# A minibinder against phosphoadenosine 5'-phosphosulfate reductase

Target sequence: MADAVLPALVADQLPDVDVLFLETGYHFPETHDTRREVAENLRVNIVDVLPEQTIAQQEVARGKDLFARNPAQYCQLRKMDPLKKALSGYEVWFTGVRRDEAPTRTNTPLVTWDEAHGLVKVNPMAAWSLDALVSYTEEHIIPVNPLMSRGFLSIGCVPCTRPVAVGEDPRAGHWAGFDKTECGIHI

Starting binder sequence: QESFEEFVTLVILYVIKRIKEIKKKKGRKLKKEDFIEIAKNVFKEFRELPDENKKEIAELFEENKF

In silico complex, binder last:
């Protein structure tokens, strides 16, 4: 999993940064293993960001398999809403978005104001190539999700192996266990 | 490229430093206008760069400043 590259890169300059882990309840077991390795090997504080409802509560309210029936609502409830709430306590968030990930990302900025969340967003890897990412991973022995070595290029939670919501691209930085790897400076 | 990445790191660290200073001075969460002020000062802080690097950094910033 190259998702650990972002926290490693940021922690190198800003140790003890918070890494927000969006715990959807639907992650691969390998994703949880990678989260544990990051927590053990990098100078970061992993903060689990939980949806308002447990899976059981959500199933009572909206029925089973919401991810299949209404992927947009699934993404909103389990990812976007928890993320927005968690970001309210931060001044800066970092993402691992790269311009070369998709044509829609060609103009990804290094630093911008995130209007939707009301804070500064930093994309330190915006100009990185895939080759640079691979080289960094190898040079720094970054934890890698085993699913990446088996040909998976973008790893989300189990129901998210395809695009599941507006505003989320499963190919655009959906690295295992860190669907949106976030580092923040909390004041 | 290695020198460009080092420069990008310096710019990011500068922005973070300025964010911390402004939050401390004003005692509140940053607003968009605070960020715009920081962004304007990035170019002043890094004025001595070769013109090629200035263009690359300006493109990275200005596309999303507005």
């Amino acid at each position: 999993m190259a998702d650990a590259v972002l926290p490693a890169l940021v922690a190198d300059q800003l140790p003890d940064v918070d890494v927000l882990f969006l715990e959807t309840g639907y992650h691969f077991p390998e994703t949880h293993d990678t989260r544990r390795e990051v927590a053990e090997n990098l100078r970061v504080n992993i903060v689990d960001v939980l949806p308002e409802q447990t899976i059981a509560q959500q199933e009572v309210a909206r029925g089973k398999d919401l991810f299949a029936r209404n992927p947009a609502q699934y993404c909103q409830l389990r990812k976007m809403d928890p993320l927005k709430k968690a970001l309210s306590g931060y001044e800066v968030w970092f993402t691992g978005v790269r311009r070369d990930e998709a044509p829609t990302r060609t103009n990804t900025p290094l630093v911008t104001w995130d209007e939707a969340h009301g804070l500064v967003k930093v994309n330190p890897m915006a100009a990185w190539s895939l080759d640079a990412l691979v080289s960094y991973t190898e040079e720094h022995i970054i934890p890698v999700n085993p699913l990446m070595s088996r040909g998976f290029l973008s790893i989300g939670c189990v129901p998210c192996t395809r695009p599941v919501a507006v505003g989320e691209d499963p190919r655009a930085g959906h690295w295992a266990g860190f669907d949106k790897t976030e580092c923040g400076i909390h004041i | 490229q290695e020198s460009f990445e080092e420069f990008v790191t310096l710019v990011i660290l500068y922005v973070i430093k300025r964010i911390k200073e402004i939050k401390k001075k004003k005692g509140r969460k940053l607003k968009k206008e605070d960020f715009i002020e920081i962004a304007k000062n990035v170019f002043k802080e890094f004025r001595e760069l070769p013109d090629e690097n200035k263009k690359e950094i300006a493109e990275l910033f200005e596309e999303n400043k507005f």

The target was phosphoadenosine 5'-phosphosulfate reductase from Actinomycetota, possibly a single domain of it, and the binder was a three-helix protein of 66 residues. At the start, binder helix 1 lay across a hydrophobic surface formed by target F94, L110, V120, V122 and P124. The following loop met target Y90 and E91, helix 2 covered target V111 to W113 and reached E115, and helix 3 lay near target R99 and L110.

All structures here were computed, and every binding outcome is a prediction drawn from a modelled interface, not a measurement. Each candidate was made from the running best, initially the starting design, and edited positions always refer to the binder.

## The helical contacts

Candidate 1 combined I to V at position 16 with K to R at position 32. For this variant, we'd expect binding on par with the running best's. Binder I16 had rested against target F94, whereas the smaller valine met target L14. Binder R32 preserved the contact with target W113 and the salt bridge to target E115, as another long, positive side chain might. Neither edit was kept.

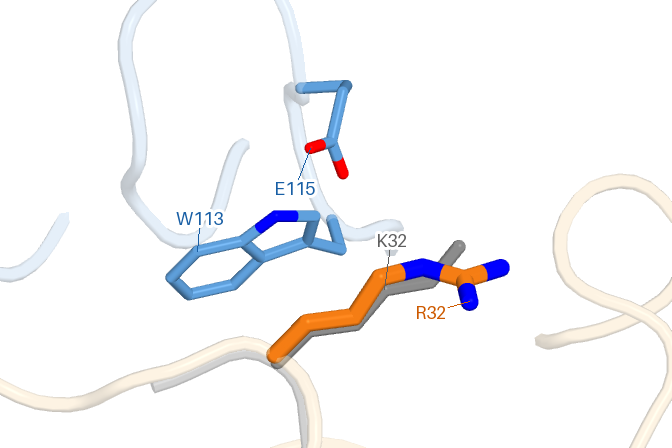
K to R at binder position 32, with the old side chain in gray, the new one in orange, and target W113 and E115 in blue. Throughout, dashed lines are the polar contacts of just the one model drawn; some don't hold up in repeat predictions, and the text doesn't count them.

After R to I at position 28 and F to A at position 61, candidate 2 was predicted to bind far more loosely. Binder R28 had only grazed target E91, while binder F61 had sat against target V111. The variant could not be placed reliably on the target, so there were no new contacts to compare. Losing the aromatic ring was a plausible cause, but the loop edit could also have contributed.

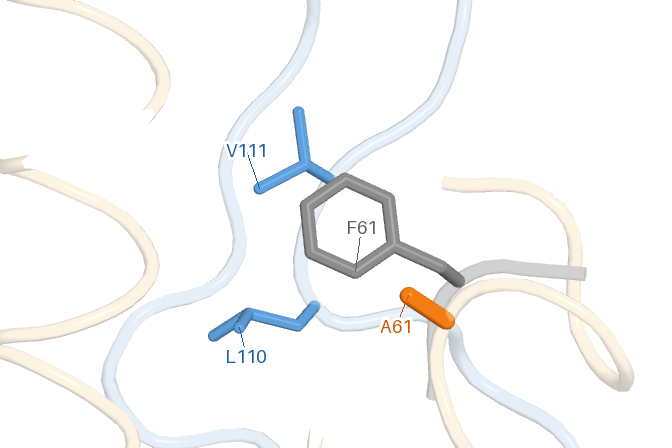
F to A at position 61 near target L110 and V111, with the variant laid onto the earlier design's pose.

Candidate 3, with I to Y at position 16 and N to E at position 64, was dropped as a weaker predicted binder. Binder Y16 met target L14 instead of F94, and E64 gave up the asparagine's contact with target T112. Binder F4 gained target A127, but binder I12 lost target L110 and binder K23 lost target I187. The bulky ring may have changed how helix 1 sat, although neither edit was tested alone.

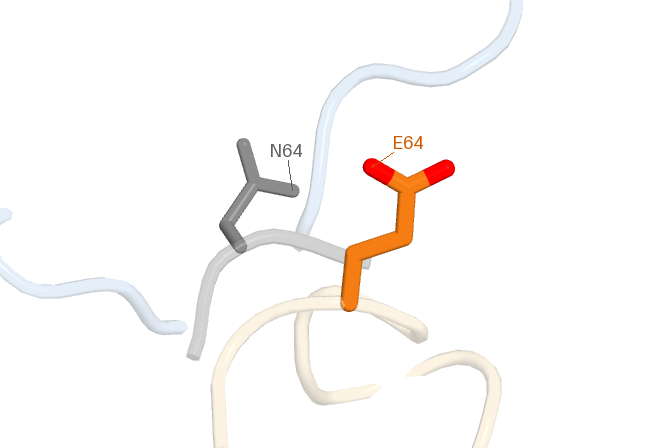
N to E at position 64, with the old binder laid onto the new pose.

Candidate 4, V to I at position 8 with N to P at position 64, was annotated as preserving predicted affinity. Binder I8 lay against target L110 just as the valine had. The proline made no lasting contact, which suggested that the contact between binder N64 and target T112 was dispensable. The running best stayed unchanged.

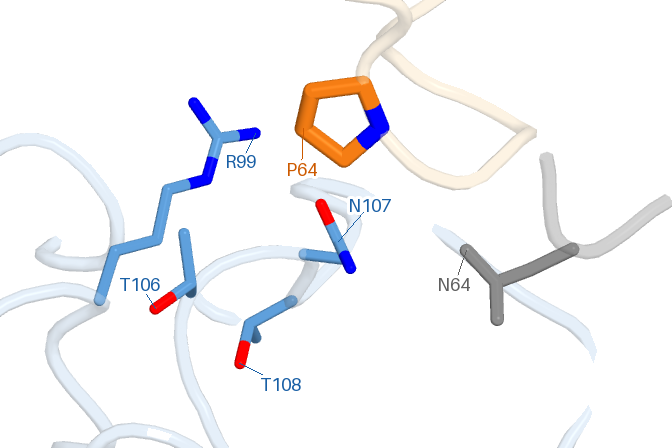
N to P at position 64 near target R99, T106, N107 and T108, with the old binder laid onto the new pose.

For candidate 5, E to K at position 63, the predicted binding outlook was neutral. The glutamate had leaned on target N107, which the lysine only brushed. Binder K23 also lost target I187, and binder F61 lost target V111. These losses and the charge reversal seemed to cost little overall, but the edit was not carried forward.

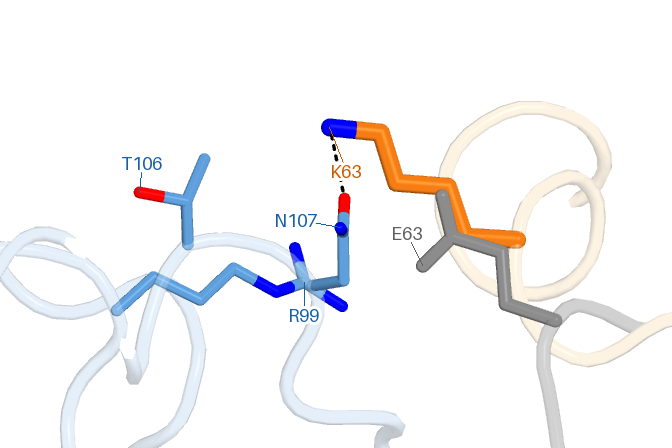
E to K at position 63 beside target R99, T106 and N107.

Candidate 6 introduced L to Q at position 13 and I to W at position 16, and predicted affinity worsened. The binder's new glutamine formed a hydrogen bond with target Q13, replacing the leucine's nonpolar contact. Binder W16 reached target L14 and V92 instead of F94. As with tyrosine there, binder F4 gained target A127 while binder I12 and K23 lost target L110 and I187, respectively. The repeated pattern hinted that a large ring at position 16 unsettled helix 1, and the pair was set aside.

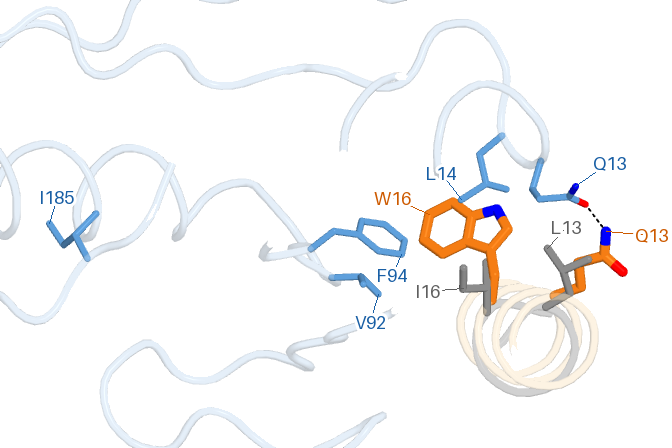
L to Q at position 13 and I to W at position 16, among target Q13, L14, V92 and F94.

## The loop and the target's E91 edge

Candidate 7 carried K to N at position 29, and its binding was expected to be weaker than the running best's. The lysine had donated a hydrogen bond to the backbone of target Y90. The asparagine lay against target E91 instead, and binder K23 lost target I187. Asparagine can also donate hydrogen bonds, so its shorter reach was a likely problem. The lysine stayed.

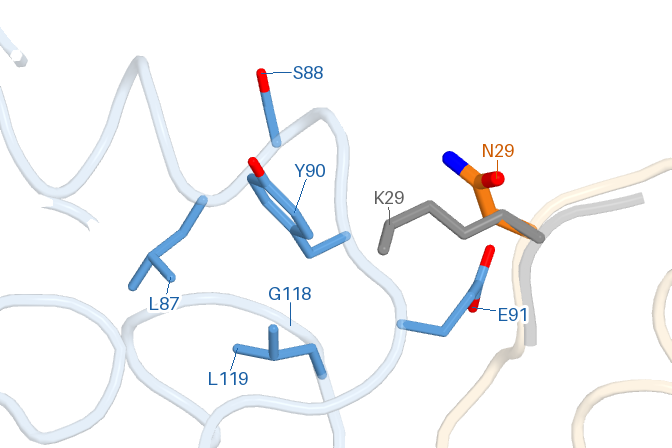
K to N at position 29 near target S88, Y90 and E91.

After V to A at position 11 and L to Y at position 30, candidate 8 was predicted to bind more loosely. The alanine lost the valine's faint contact with target L110. Binder L30 had made a backbone hydrogen bond to target E91, whereas the tyrosine settled against target V120. The binder moved, and its K29 lost the bond to target Y90. The larger side chain may have pulled the loop out of place, though the two edits were not separated. Both were discarded.

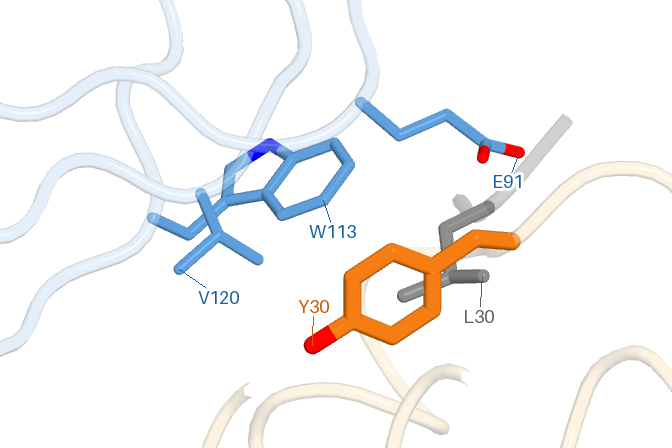
L to Y at position 30 beside target E91, W113 and V120.

Candidate 9, with F to Y at position 4 and K to R at position 23, brought no predicted gain or loss. Binder Y4 made fuller contact with target A127 than the phenylalanine had. Binder R23 lost target I187 but held the salt bridge to target E91, suggesting that either positive side chain could serve. The starting design remained the running best.

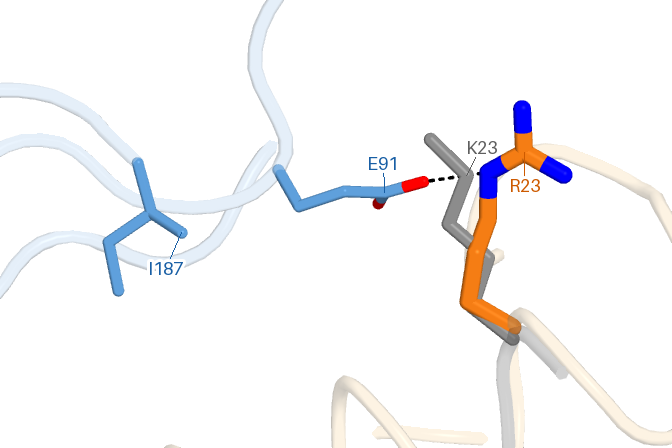
K to R at position 23 with target E91 and I187.

Candidate 10, K to T at position 29, was annotated as lowering predicted affinity and was not kept. The threonine only skimmed target E91 and lacked the hydrogen bond to the target Y90 backbone. Binder K23 again lost target I187, but that had been tolerated in candidate 5. With two shorter polar residues now faring worse, the lysine's length, its charge or both appeared to matter.

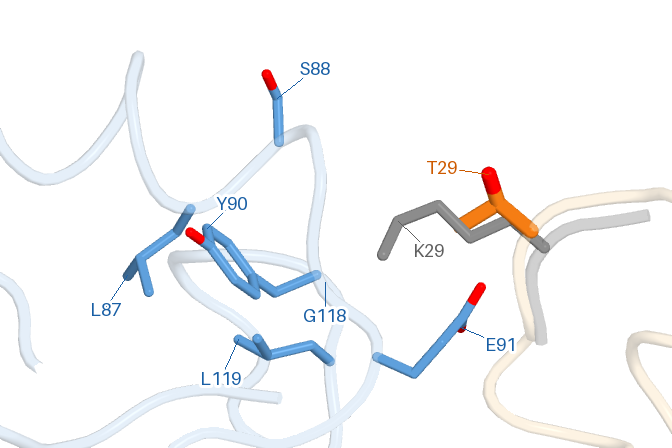
T in place of K at position 29, near target S88, Y90 and E91.

## Around target W113 and V120

For candidate 11, I to W at position 16 with F to L at position 35, the predicted binding outlook was strongly negative. Binder W16 traded target F94 for L14, V92 and I187. Binder L35 still met target T112, W113 and V120, but no longer V111. Along helix 1, binder E5, V8 and I12 gained target Y136, P124 and F94, respectively, while V8 and I12 both left target L110 and I12 also left target V122. The fall exceeded that of the earlier tryptophan candidate, so removing the ring at position 35 may have added to the cost. Neither edit was retained.

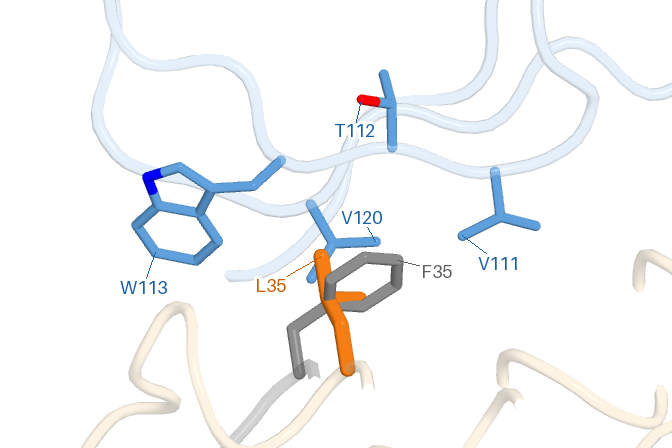
F to L at position 35 against target V111, T112, W113 and V120.

Candidate 12 introduced L to H at position 30, and predicted affinity worsened sharply. The leucine's backbone had bonded to target E91, but the histidine variant gave no dependable bound arrangement to inspect. Histidine offers the same backbone groups, so the leucine side chain probably helped hold the loop in shape. It was left in place.

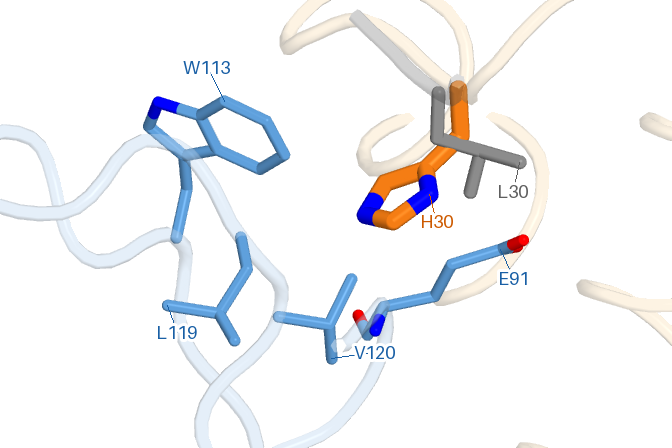
L to H at position 30 near target E91, W113, L119 and V120.

Candidate 13 paired K to A at position 23 with K to L at position 32, and we'd expect weaker binding than the running best's. The salt bridges to target E91 and E115 disappeared, leaving binder A23 just within reach of target I187 and binder L32 against target W113. The binder shifted, bringing its E5 and E6 to target W128, while its T9 lost target Q13 and its I12 lost target V122 and P124. Charge pairing seemed to help position the binder, though the share of each lysine was unknown. Both lysines stayed.

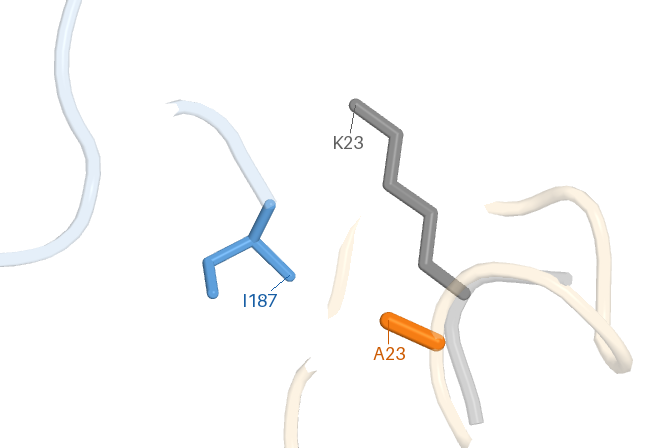
K to A at position 23 near target I187, with the old binder laid onto the new pose.

After F to Y at position 35 and E to K at position 56, candidate 14 was modelled as binding more loosely. Position 56 had no persistent target contact in either form. Binder Y35 gained a hydrogen bond to the target V111 backbone but lost target V120. The binder moved, its I19 also left V120, and its loop lost the hydrogen bonds to target Y90 and E91, although binder K29 now lay against E91. The added hydroxyl may have gained its bond at the loop's expense. The pair was dropped.

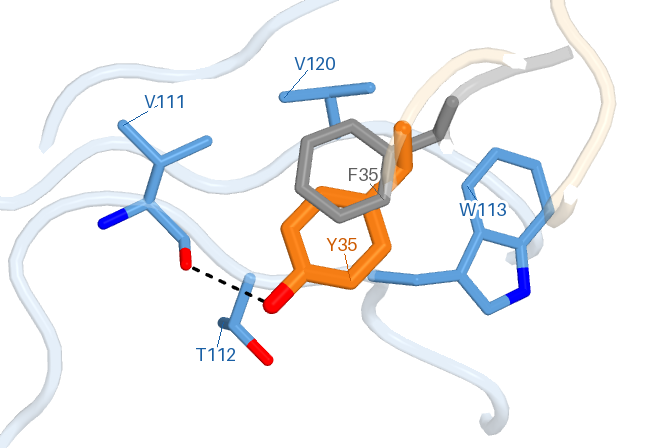
F to Y at position 35 with target V111, T112, W113 and V120.

## Helix 3 and the rim of the site

Candidate 15, with L to F at position 13 and L to E at position 60, was a keeper, predicted to bind the target better. Binder L13 had met only target Q13, whereas the phenylalanine spread over target V10, Q13, L14 and F94. Binder E60 turned a nonpolar contact with target R99 into a salt bridge, while still touching target L110 and bonding to its backbone. Binder E5, I16 and F66 gained target W128, V92 and T112, respectively, and binder T9 lost its contact with target Q13. Broader hydrophobic coverage, the new charge pair or both could have helped. Both edits entered the new running best.

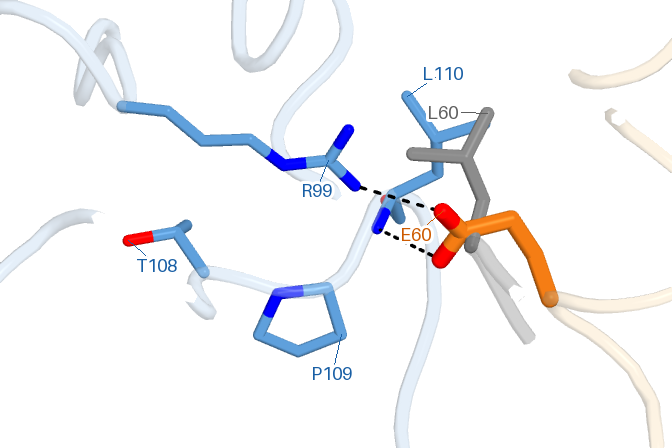
L to E at position 60 beside target R99, T108, P109 and L110.

Candidate 16, K to A at position 65, was annotated as enhancing predicted affinity and became the running best. The lysine had grazed target T112 and the alanine only grazed target V111, so local contacts did not explain the gain. The binder settled differently: its F7 took over target L110 from V8, its V8 reached target L9, and its E5 approached the like-charged target E139. Binder I12 lost target V122, and binder F13 lost target V10.

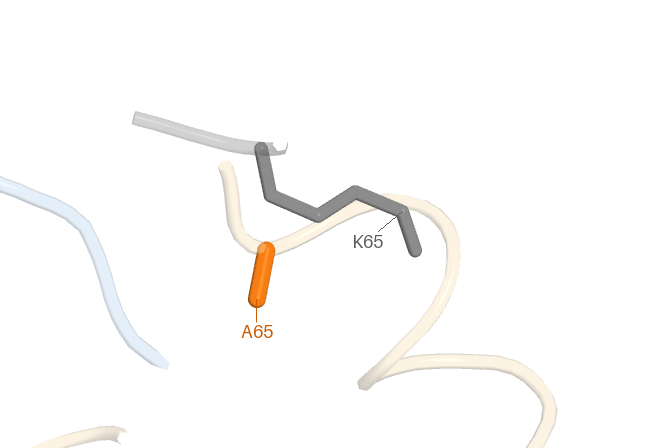
K to A at binder position 65.

For candidate 17, L to V at position 30 with N to Y at position 64, the predicted binding outlook was negative. Binder V30 kept the backbone hydrogen bond to target E91 but not the leucine's close fit against it. Position 64 exchanged faint contacts with target R99 and P109 for faint ones with T112 and W113. As the binder moved, its I19, E60 and F61 gained target V120, L110 and V111, respectively, while its V8 left target L9 and P124 and its E5 drew away from target E139. The result fit a preference for leucine at position 30 without isolating it, and neither edit was kept.

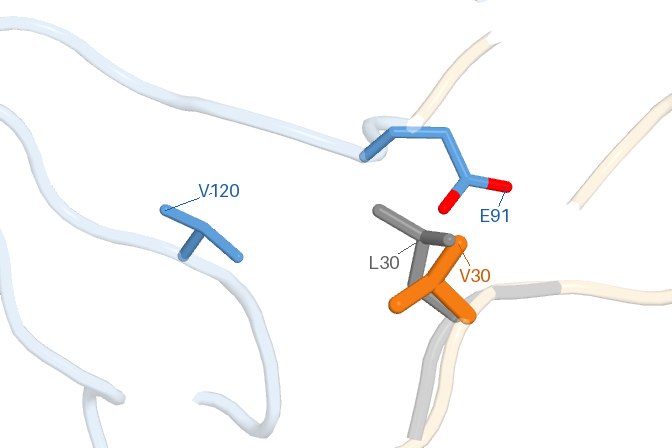
L to V at position 30 near target E91 and V120.

Candidate 18 introduced K to R at position 32 alone, and predicted affinity was maintained. As in candidate 1, the arginine lay less closely against target E115 but kept that salt bridge and the contact with target W113. The running best did not change.

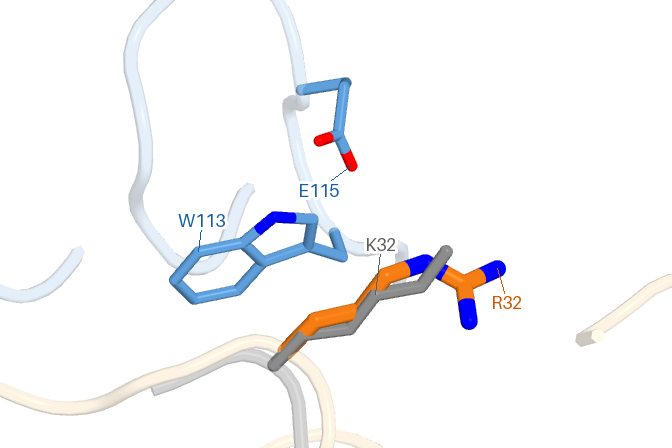
K to R at position 32 beside target W113 and E115.

## The whole interface

The best design overall was candidate 16, predicted to bind far better than the start. It carried L to F at position 13, L to E at position 60 and K to A at position 65, and its interface was modelled with confidence.

Final binder sequence: QESFEEFVTLVIFYVIKRIKEIKKKKGRKLKKEDFIEIAKNVFKEFRELPDENKKEIAEEFEENAF

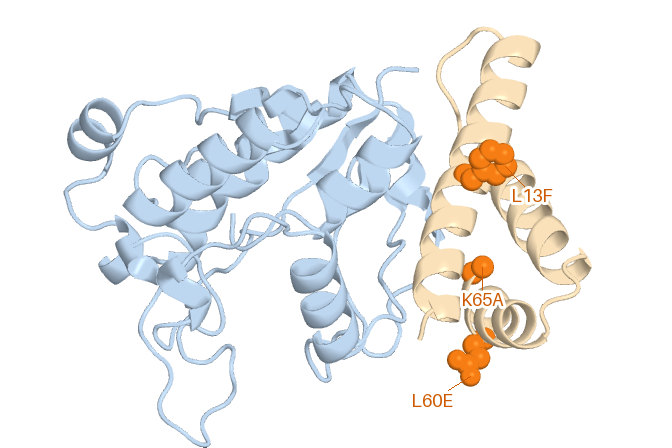
The final complex, with the target in pale blue, the binder in pale orange and the side chains that differ from the start as orange spheres.

The predictions favored a hydrophobic face on helix 1. Binder F4, F7, V8, V11, I12, V15, I16 and I19 covered a target surface including L9, L14, V92, F94, L110, V122, P124 and W128. Isoleucine or valine suited position 16, and every candidate with a large aromatic there fared worse, always alongside another edit. Phenylalanine appeared preferable at position 35, over target V111 to W113 and V120, and at position 61, which ended among target R99, P109, L110, A126 and A127. That evidence also came from paired edits.

Around this core, the predictions favored lysine or arginine at positions 23 and 32, facing target E91 and E115. In the loop they favored leucine at position 30 and lysine at position 29, whose backbone partner in the final model was target S88. Binder F13 and E60 helped as a pair, although neither the ring's broad contacts nor the salt bridge persisted in the final model, and alanine at position 65 seemed to help indirectly. The predictions argued against shortening binder K29, replacing L30, or removing the positive charges at positions 23 and 32 together.